Side-chain preferences of a nanobody modelled against Leptolinea MoaD

A leucine on a helix of the target, surrounded by several binder side chains, was the most distinctive residue of the site studied here. The target was the molybdenum cofactor biosynthesis protein MoaD from Leptolinea, and the binder was a nanobody. All structures and binding outcomes were computed, and no measured affinity supports them. Residues are numbered sequentially along each chain, not by an antibody scheme.

Target sequence: MVNINLHAVFSVETGVKKFRLDIPEGTPAGKAILQIVALYPALRKYWITEDNGLSEHVFVVLNGKDIYTYPEGLQTLLTAEDTLDFFSPLAGG

Starting nanobody: EVQLAESGGGLVEPGGSLRLSCAASGRTISDLKLGWGRQAPGKQRELVATILPNGITAYVDSVKGRFTISRDNAKNTVYLQMNSLKPEDTAVYYCNAAPPGRDGRTGGSWGQGTQVTVSS

Predicted complex (target, then binder):
């Protein structure tokens, strides 16, 4: 399972702050994000652009590092017990 | 639309198990996002387990490894297996259903609830 932490407005909009996502080993981070949006559709307007890309208004942190510091970015493969944190840049946290 | 009826609640000692069932009628559940919420006294209802039509599941951290959501599309039924129950799990448990892309909490259907009480 992958650990998911929603911060600030994302936790308010969904009613959930921390949850575990049961997805296959080796799922790319970008695919996991789409599954989270399917589980919590209120996130779509914050996370997903009109052309199905990732919004600039969500900051994605994998295991304490900005996802875009990984060479593969959103194609980075997730493994069991990985942690994804989702921050709003405007919330400062 | 979809009607939901929960069953299987009751009184159980800490460490015990219960299996909740939710029978759906009015439409098939195979293309629905299904879930279980709970509401403890004085608290807001929270979704604790969710399952997508593609089988992906999610659980709030407080129930990790203890609760399992499943669906039986042929029986039009969703289940919650609850193991290692704690007093903090005491709540009314509600079944939830929504089309994919609709918020289950605010835009979905809820059942009437079944009481689960975990006490010595």
């Amino acid at each position: 399972m992958v650990n998911i932490n929603l911060h600030a407005v994302f936790s308010v909009e969904t009613g959930v702050k921390k949850f575990r996502l049961d997805i296959p080993e080796g799922t790319p981070a970008g695919k996991a994000i789409l599954q989270i949006v399917a589980l919590y559709p209120a996130l779509r307007k914050y996370w997903i652009t009109e052309d199905n890309g990732l919004s600039e208004h969500v900051f994605v942190v994998l295991n304490g590092k900005d996802i875009y510091t990984y060479p593969e970015g959103l194609q980075t493969l997730l493994t069991a017990e990985d942690t994804l944190d989702f921050f709003s840049p405007l919330a400062g946290g | 639309e979809v009607q939901l009826a929960e069953s299987g609640g009751g009184l159980v000692e800490p460490g015990g198990s219960l299996r909740l069932s939710c029978a759906a009628s009015g439409r098939t559940i195979s293309d629905l996002k299904l879930g279980w919420g709970r509401q403890a006294p004085g608290k807001q209802r929270e979704l604790v387990a969710t399952i997508l039509p593609n089988g992906i599941t999610a659980y709030v951290d407080s129930v990790k490894g203890r609760f399992t959501i499943s669906r039986d599309n042929a029986k039009n039924t969703v289940y919650l297996q609850m193991n290692s129950l704690k007093p903090e799990d005491t709540a009314v448990y509600y079944c939830n259903a929504a089309p994919p892309g609709r918020d289950g909490r605010t835009g979905g259907s809820w059942g009437q609830g079944t009481q689960v009480t975990v006490s010595s």

That leucine, L39, was met by binder K33 in CDR1 and T50, L52 and A58 in CDR2. K33 also hydrogen-bonded to the backbone of target A38 and L39, while binder N54 and I56 engaged target Q35. Alongside the helix, binder T57, Y59 and D61 paired through their backbones with target strand residues D22, R20 and K18, respectively. From CDR3, R105 hydrogen-bonded to the backbone of target E13 and T14. Each step applied substitutions to the incumbent, the best design so far, and was judged against it.

The first step combined G101A and R102I in CDR3 and was predicted to impair binding severely. Both original residues had only grazed target P41, and the variant could not be placed with confidence. Losing glycine's flexibility or exchanging a charge for a hydrophobic branch might have disturbed the loop, but the effects could not be separated.

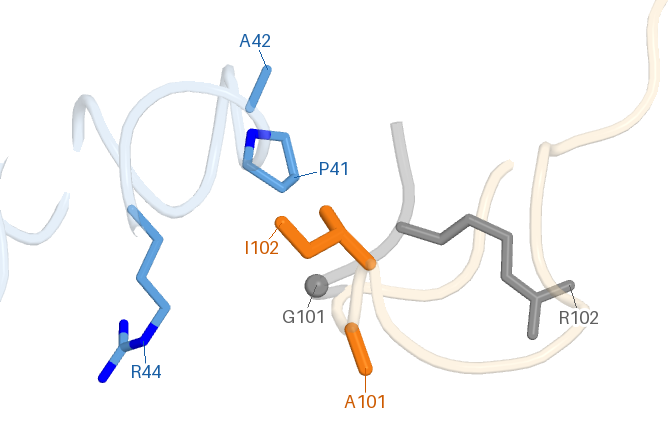
G101A and R102I laid onto the earlier pose near target P41, A42 and R44, with old side chains gray, new ones orange and target residues blue. The close-ups each come from a single predicted structure, whose polar contacts are dashed; the discussion ignores those that don't recur across predictions.

I56S, in CDR2, was predicted to impair binding greatly. The isoleucine had packed against target I23 and Q35, whereas the serine variant yielded no reliable pose. A short polar side chain probably could not cover the same nonpolar surface.

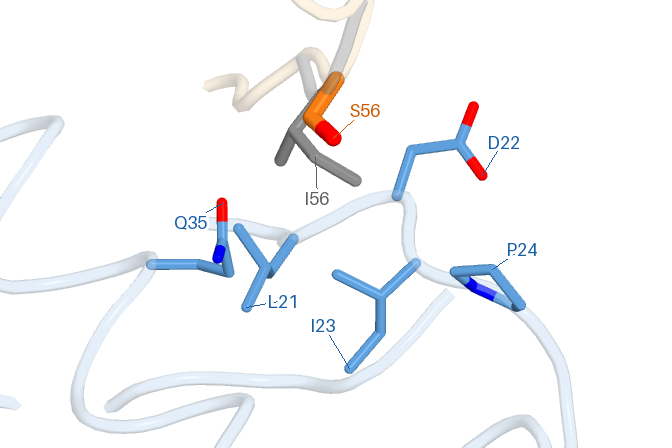
I56S laid onto the earlier pose beside target D22, I23, P24 and Q35.

With I56D, the prediction was again a large impairment, and no trustworthy complex emerged. Aspartate would have put a charge where isoleucine had rested on target I23, close to the acidic D22, a plausibly costly exchange.

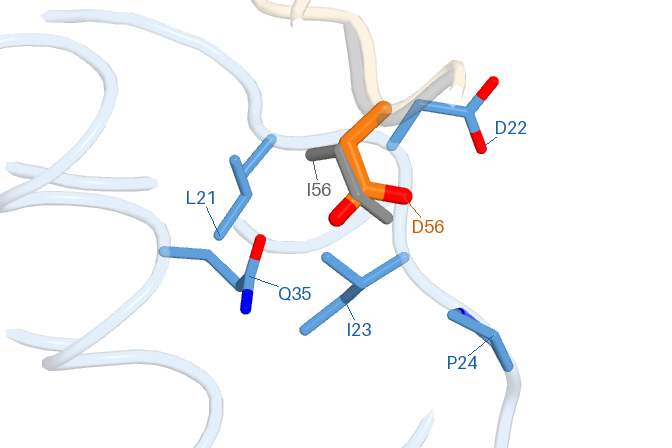
I56D laid onto the earlier pose beside target D22, I23, P24 and Q35.

T57P was predicted to impair binding heavily. The threonine had made a backbone hydrogen bond with target D22, and the variant's placement was uncertain. Proline lacks an amide hydrogen and restricts the chain, and either property could have disrupted the strand pairing.

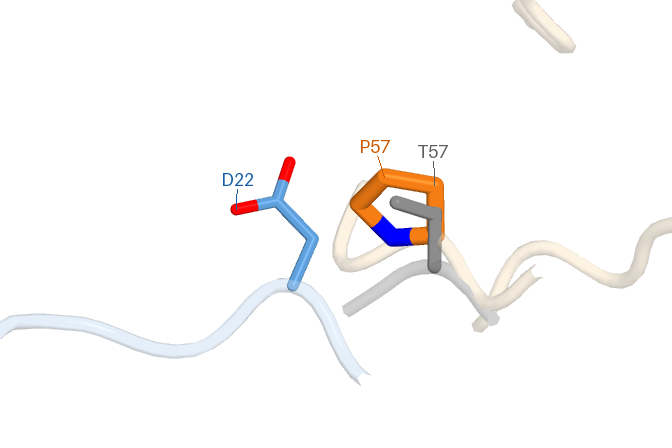
T57P laid onto the earlier pose opposite target D22.

The next step, I56F, brought a severe predicted impairment. No dependable pose showed what became of the packing on target I23 and Q35. Since phenylalanine is also hydrophobic, the result suggested that size and shape mattered here as well.

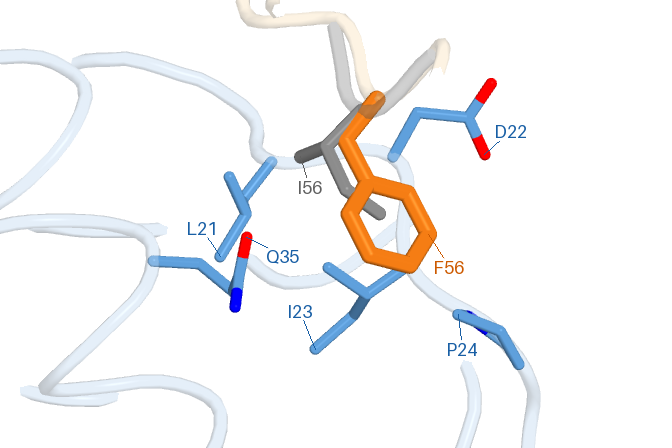
I56F laid onto the earlier pose beside target I23, P24 and Q35.

Y59M, at the end of CDR2, was predicted to improve binding and became the incumbent. Methionine kept the backbone hydrogen bond with target R20 but gave up the tyrosine's packing on target M1, and binder K33 lost its bond to the A38 backbone. These losses did not explain the gain, although they suggested that the aromatic ring was dispensable.

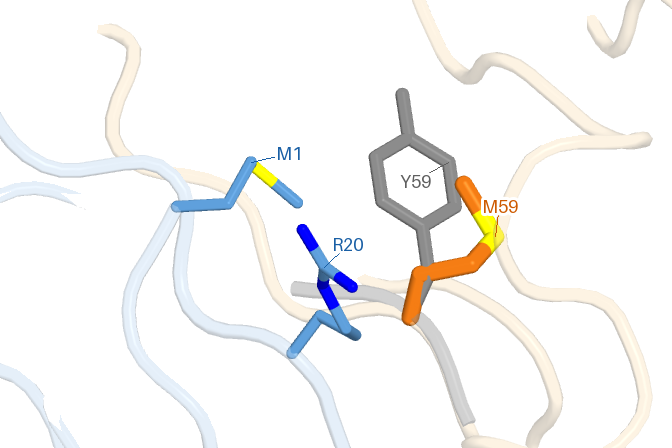
Y59M with target M1 and R20.

On this new background, T57I was predicted to impair binding sharply. The threonine had still been paired with target D22, but the isoleucine variant found no convincing position. Isoleucine retains threonine's branching while replacing its hydroxyl with a larger hydrocarbon group, which may have been ill suited to lie opposite an acidic residue.

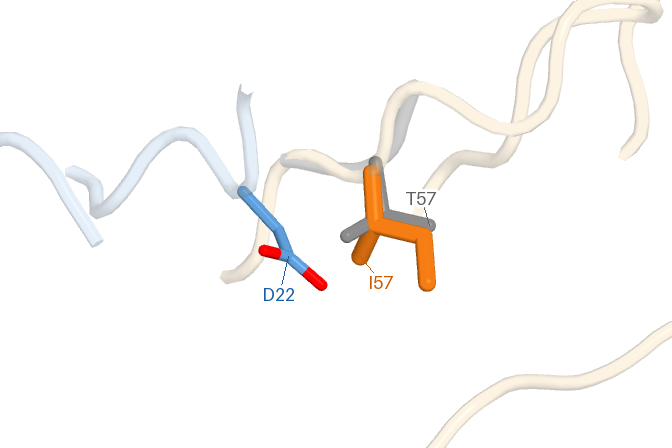
T57I laid onto the earlier pose opposite target D22.

T57S was predicted to improve binding, and it joined Y59M in the incumbent. The backbone hydrogen bond with target D22 was unchanged, so the contacts offered no direct explanation. Serine keeps the hydroxyl and drops the methyl group; taken with proline and isoleucine, this implied a preference for a small polar residue that left the backbone free to pair.

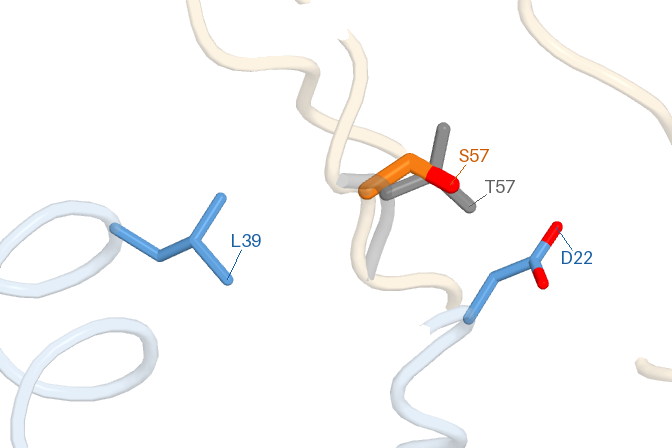
T57S with target D22 and L39.

Binding was predicted to be impaired by I56N. The asparagine still lay against target I23, and it hydrogen-bonded to Q35 where isoleucine had packed on it. The new bond apparently did not repay the loss of a well-fitted hydrocarbon side chain, and I56 stayed.

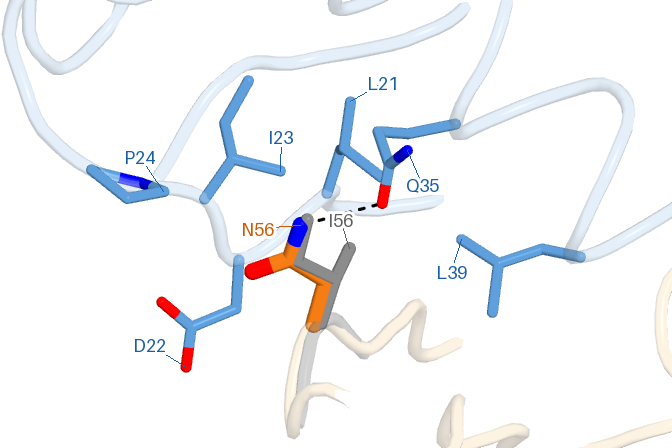
I56N with target I23, Q35 and L39.

R102N and G104Q, made together in CDR3, were predicted to improve binding, and both were carried forward. Asparagine brushed target P41 much as arginine had, while glutamine lightly touched L39 where glycine had made no persistent contact. Binder K33 also recovered its hydrogen bond to the A38 backbone. The pair may have settled the binder against the helix, but neither substitution could be credited alone.

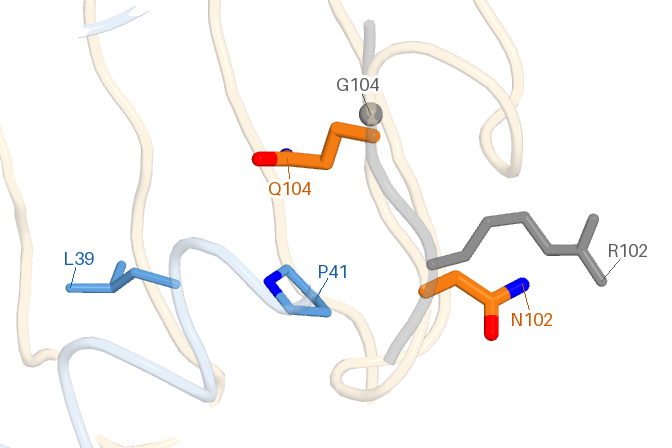
R102N and G104Q with target L39 and P41.

S57D was predicted to impair binding. Aspartate preserved the backbone bond with target D22 and added side-chain packing against it, but thereby brought negative charges close together. Repulsion probably outweighed the extra contact, in keeping with a position that preferred a small, neutral, polar residue.

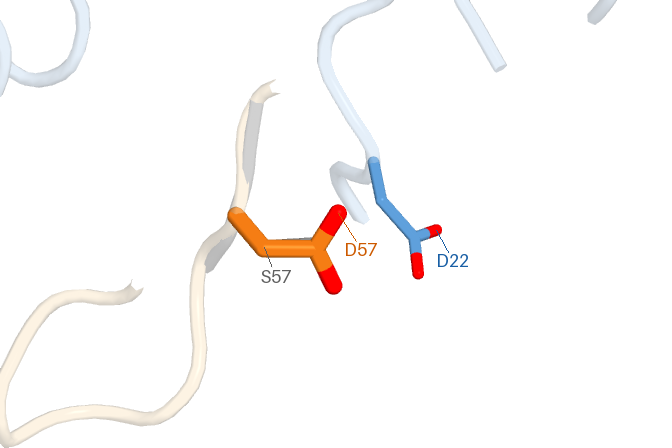
S57D with target D22.

N102S left predicted binding essentially unchanged, and the incumbent kept its asparagine. Either residue made only glancing contact with target P41, so this peripheral position seemed indifferent to the choice between these small polar side chains.

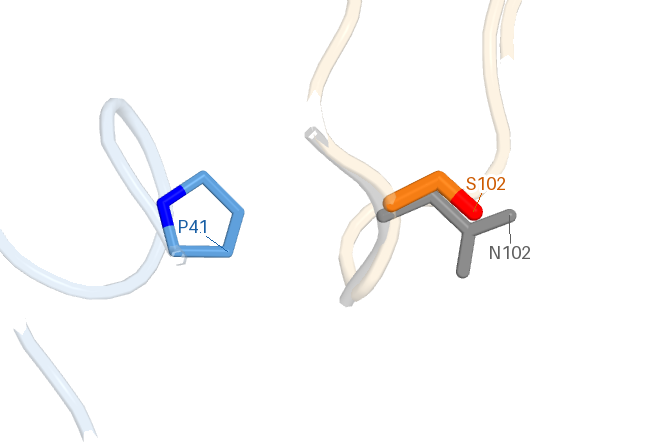
N102S with target P41.

For N54D, in CDR2, the prediction was impaired binding. Aspartate hydrogen-bonded to target Q35, as asparagine had, so no lost contact accounted for the result. The two are nearly identical in shape, but aspartate lacks a side-chain donor and is harder to strip of water, which may have counted against it beside a neutral partner.

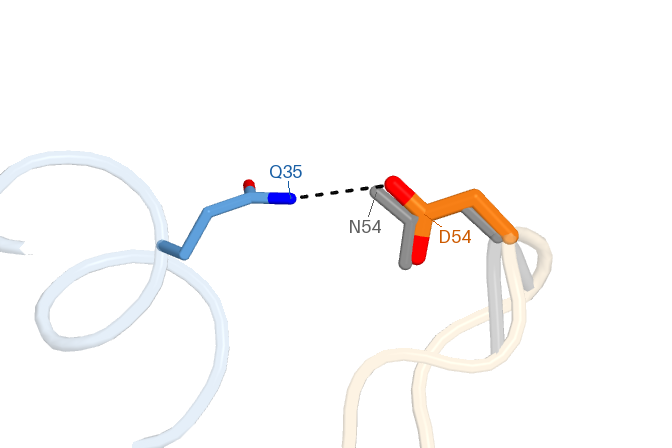
N54D with target Q35.

T50Y was predicted to impair binding markedly. Threonine had packed on target L39, whereas the much larger tyrosine scarcely reached it in a shifted pose. Binder K33 lost its bond to the A38 backbone, and R105 lost its bonds to the backbone of E13 and T14. The ring probably did not fit beside L39 and displaced the binder, with consequences across the interface.

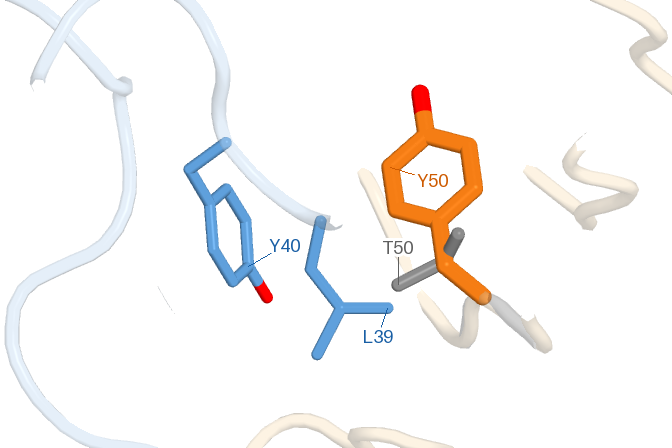
T50Y with target L39 and Y40.

A large impairment was predicted for G101N. Glycine had merely skimmed target P41, but the variant adopted a different pose, in which asparagine packed on target L54 and Y68 and hydrogen-bonded to the backbone of target S55 and V58. These contacts belonged to another arrangement and did not strengthen the original one. The loop may have needed glycine's flexibility or small size, a reading that also fitted the first step without proving G101A responsible there.

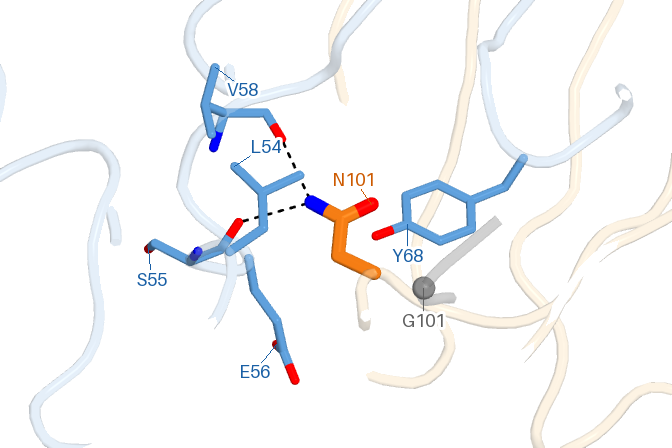
G101N, with the old binder laid onto the new pose, beside target L54, S55, V58 and Y68.

D103A was predicted to impair binding severely. The aspartate had only brushed target P41 and A42, and alanine made no lasting contact. The larger change lay at binder R105, which lost both its hydrogen bonding to the backbone of E13 and T14 and its packing on T14. D103 therefore seemed to act indirectly, perhaps by holding CDR3 in a shape that presented the arginine.

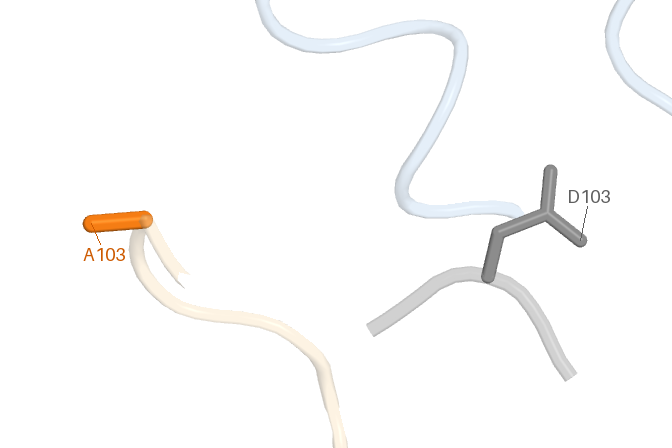
D103A, with the old binder laid onto the new pose and no target residue near enough to be drawn.

I56F, repeated on the current incumbent, was once more predicted to impair binding greatly. This time a pose was obtained: phenylalanine packed on target I23 and Q35, as isoleucine had, and also on P24, while binder M59 gained contact with target M1. The added contacts did not explain the impairment, although a broad, rigid ring may have fitted poorly in a space suited to isoleucine.

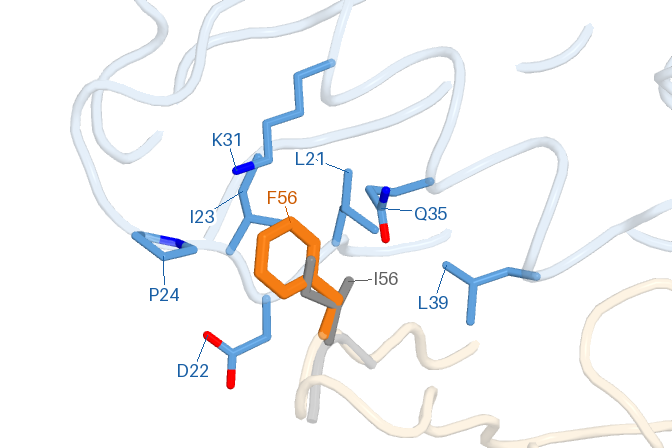
I56F with target I23, P24, K31 and Q35.

The best design overall carried T57S, Y59M, R102N and G104Q. It was predicted to bind far better than the starting nanobody, and its interface was modelled with confidence.

Final nanobody: EVQLAESGGGLVEPGGSLRLSCAASGRTISDLKLGWGRQAPGKQRELVATILPNGISAMVDSVKGRFTISRDNAKNTVYLQMNSLKPEDTAVYYCNAAPPGNDQRTGGSWGQGTQVTVSS

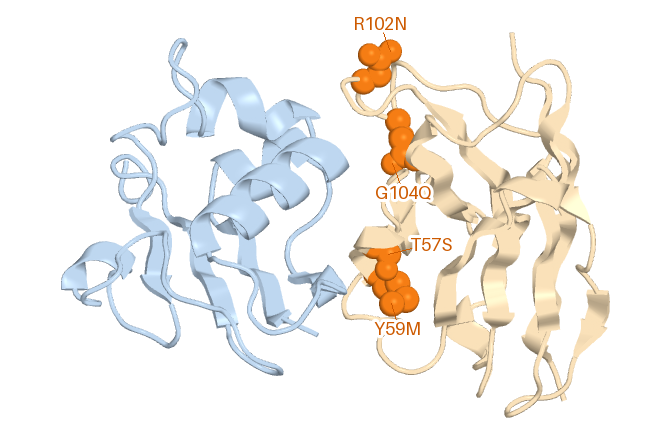
The whole final complex, with the target pale blue, the binder pale orange and side chains differing from the start as orange spheres.

The predictions favored a binder that enclosed target L39 while pairing with the neighboring strand. At the helix, they favored compact threonine over tyrosine at binder position 50 and neutral asparagine over aspartate at 54, facing target Q35. Binder position 56 called for a branched aliphatic side chain against target I23 and Q35, since every polar, charged or aromatic replacement tried for isoleucine fared worse. Binder K33 and L52 completed the contacts with the helix but were never varied.

Along the strand, the backbones of binder residues 57, 59 and 61 carried the pairing with target D22, R20 and K18. Small, neutral serine was preferred at 57, where proline, hydrophobic bulk and negative charge were best avoided, and methionine was preferred to tyrosine at 59. Binder K64 remained near the like-charged target R20, at an untested cost. In CDR3, the predictions favored keeping G101 and D103, with R105 reaching the backbone of target E13 and T14; N102 and Q104 were favored as a pair, and serine served about equally at 102. Throughout, additional contacts were no assurance of better predicted binding, and residues that hardly met the target could still be costly to replace.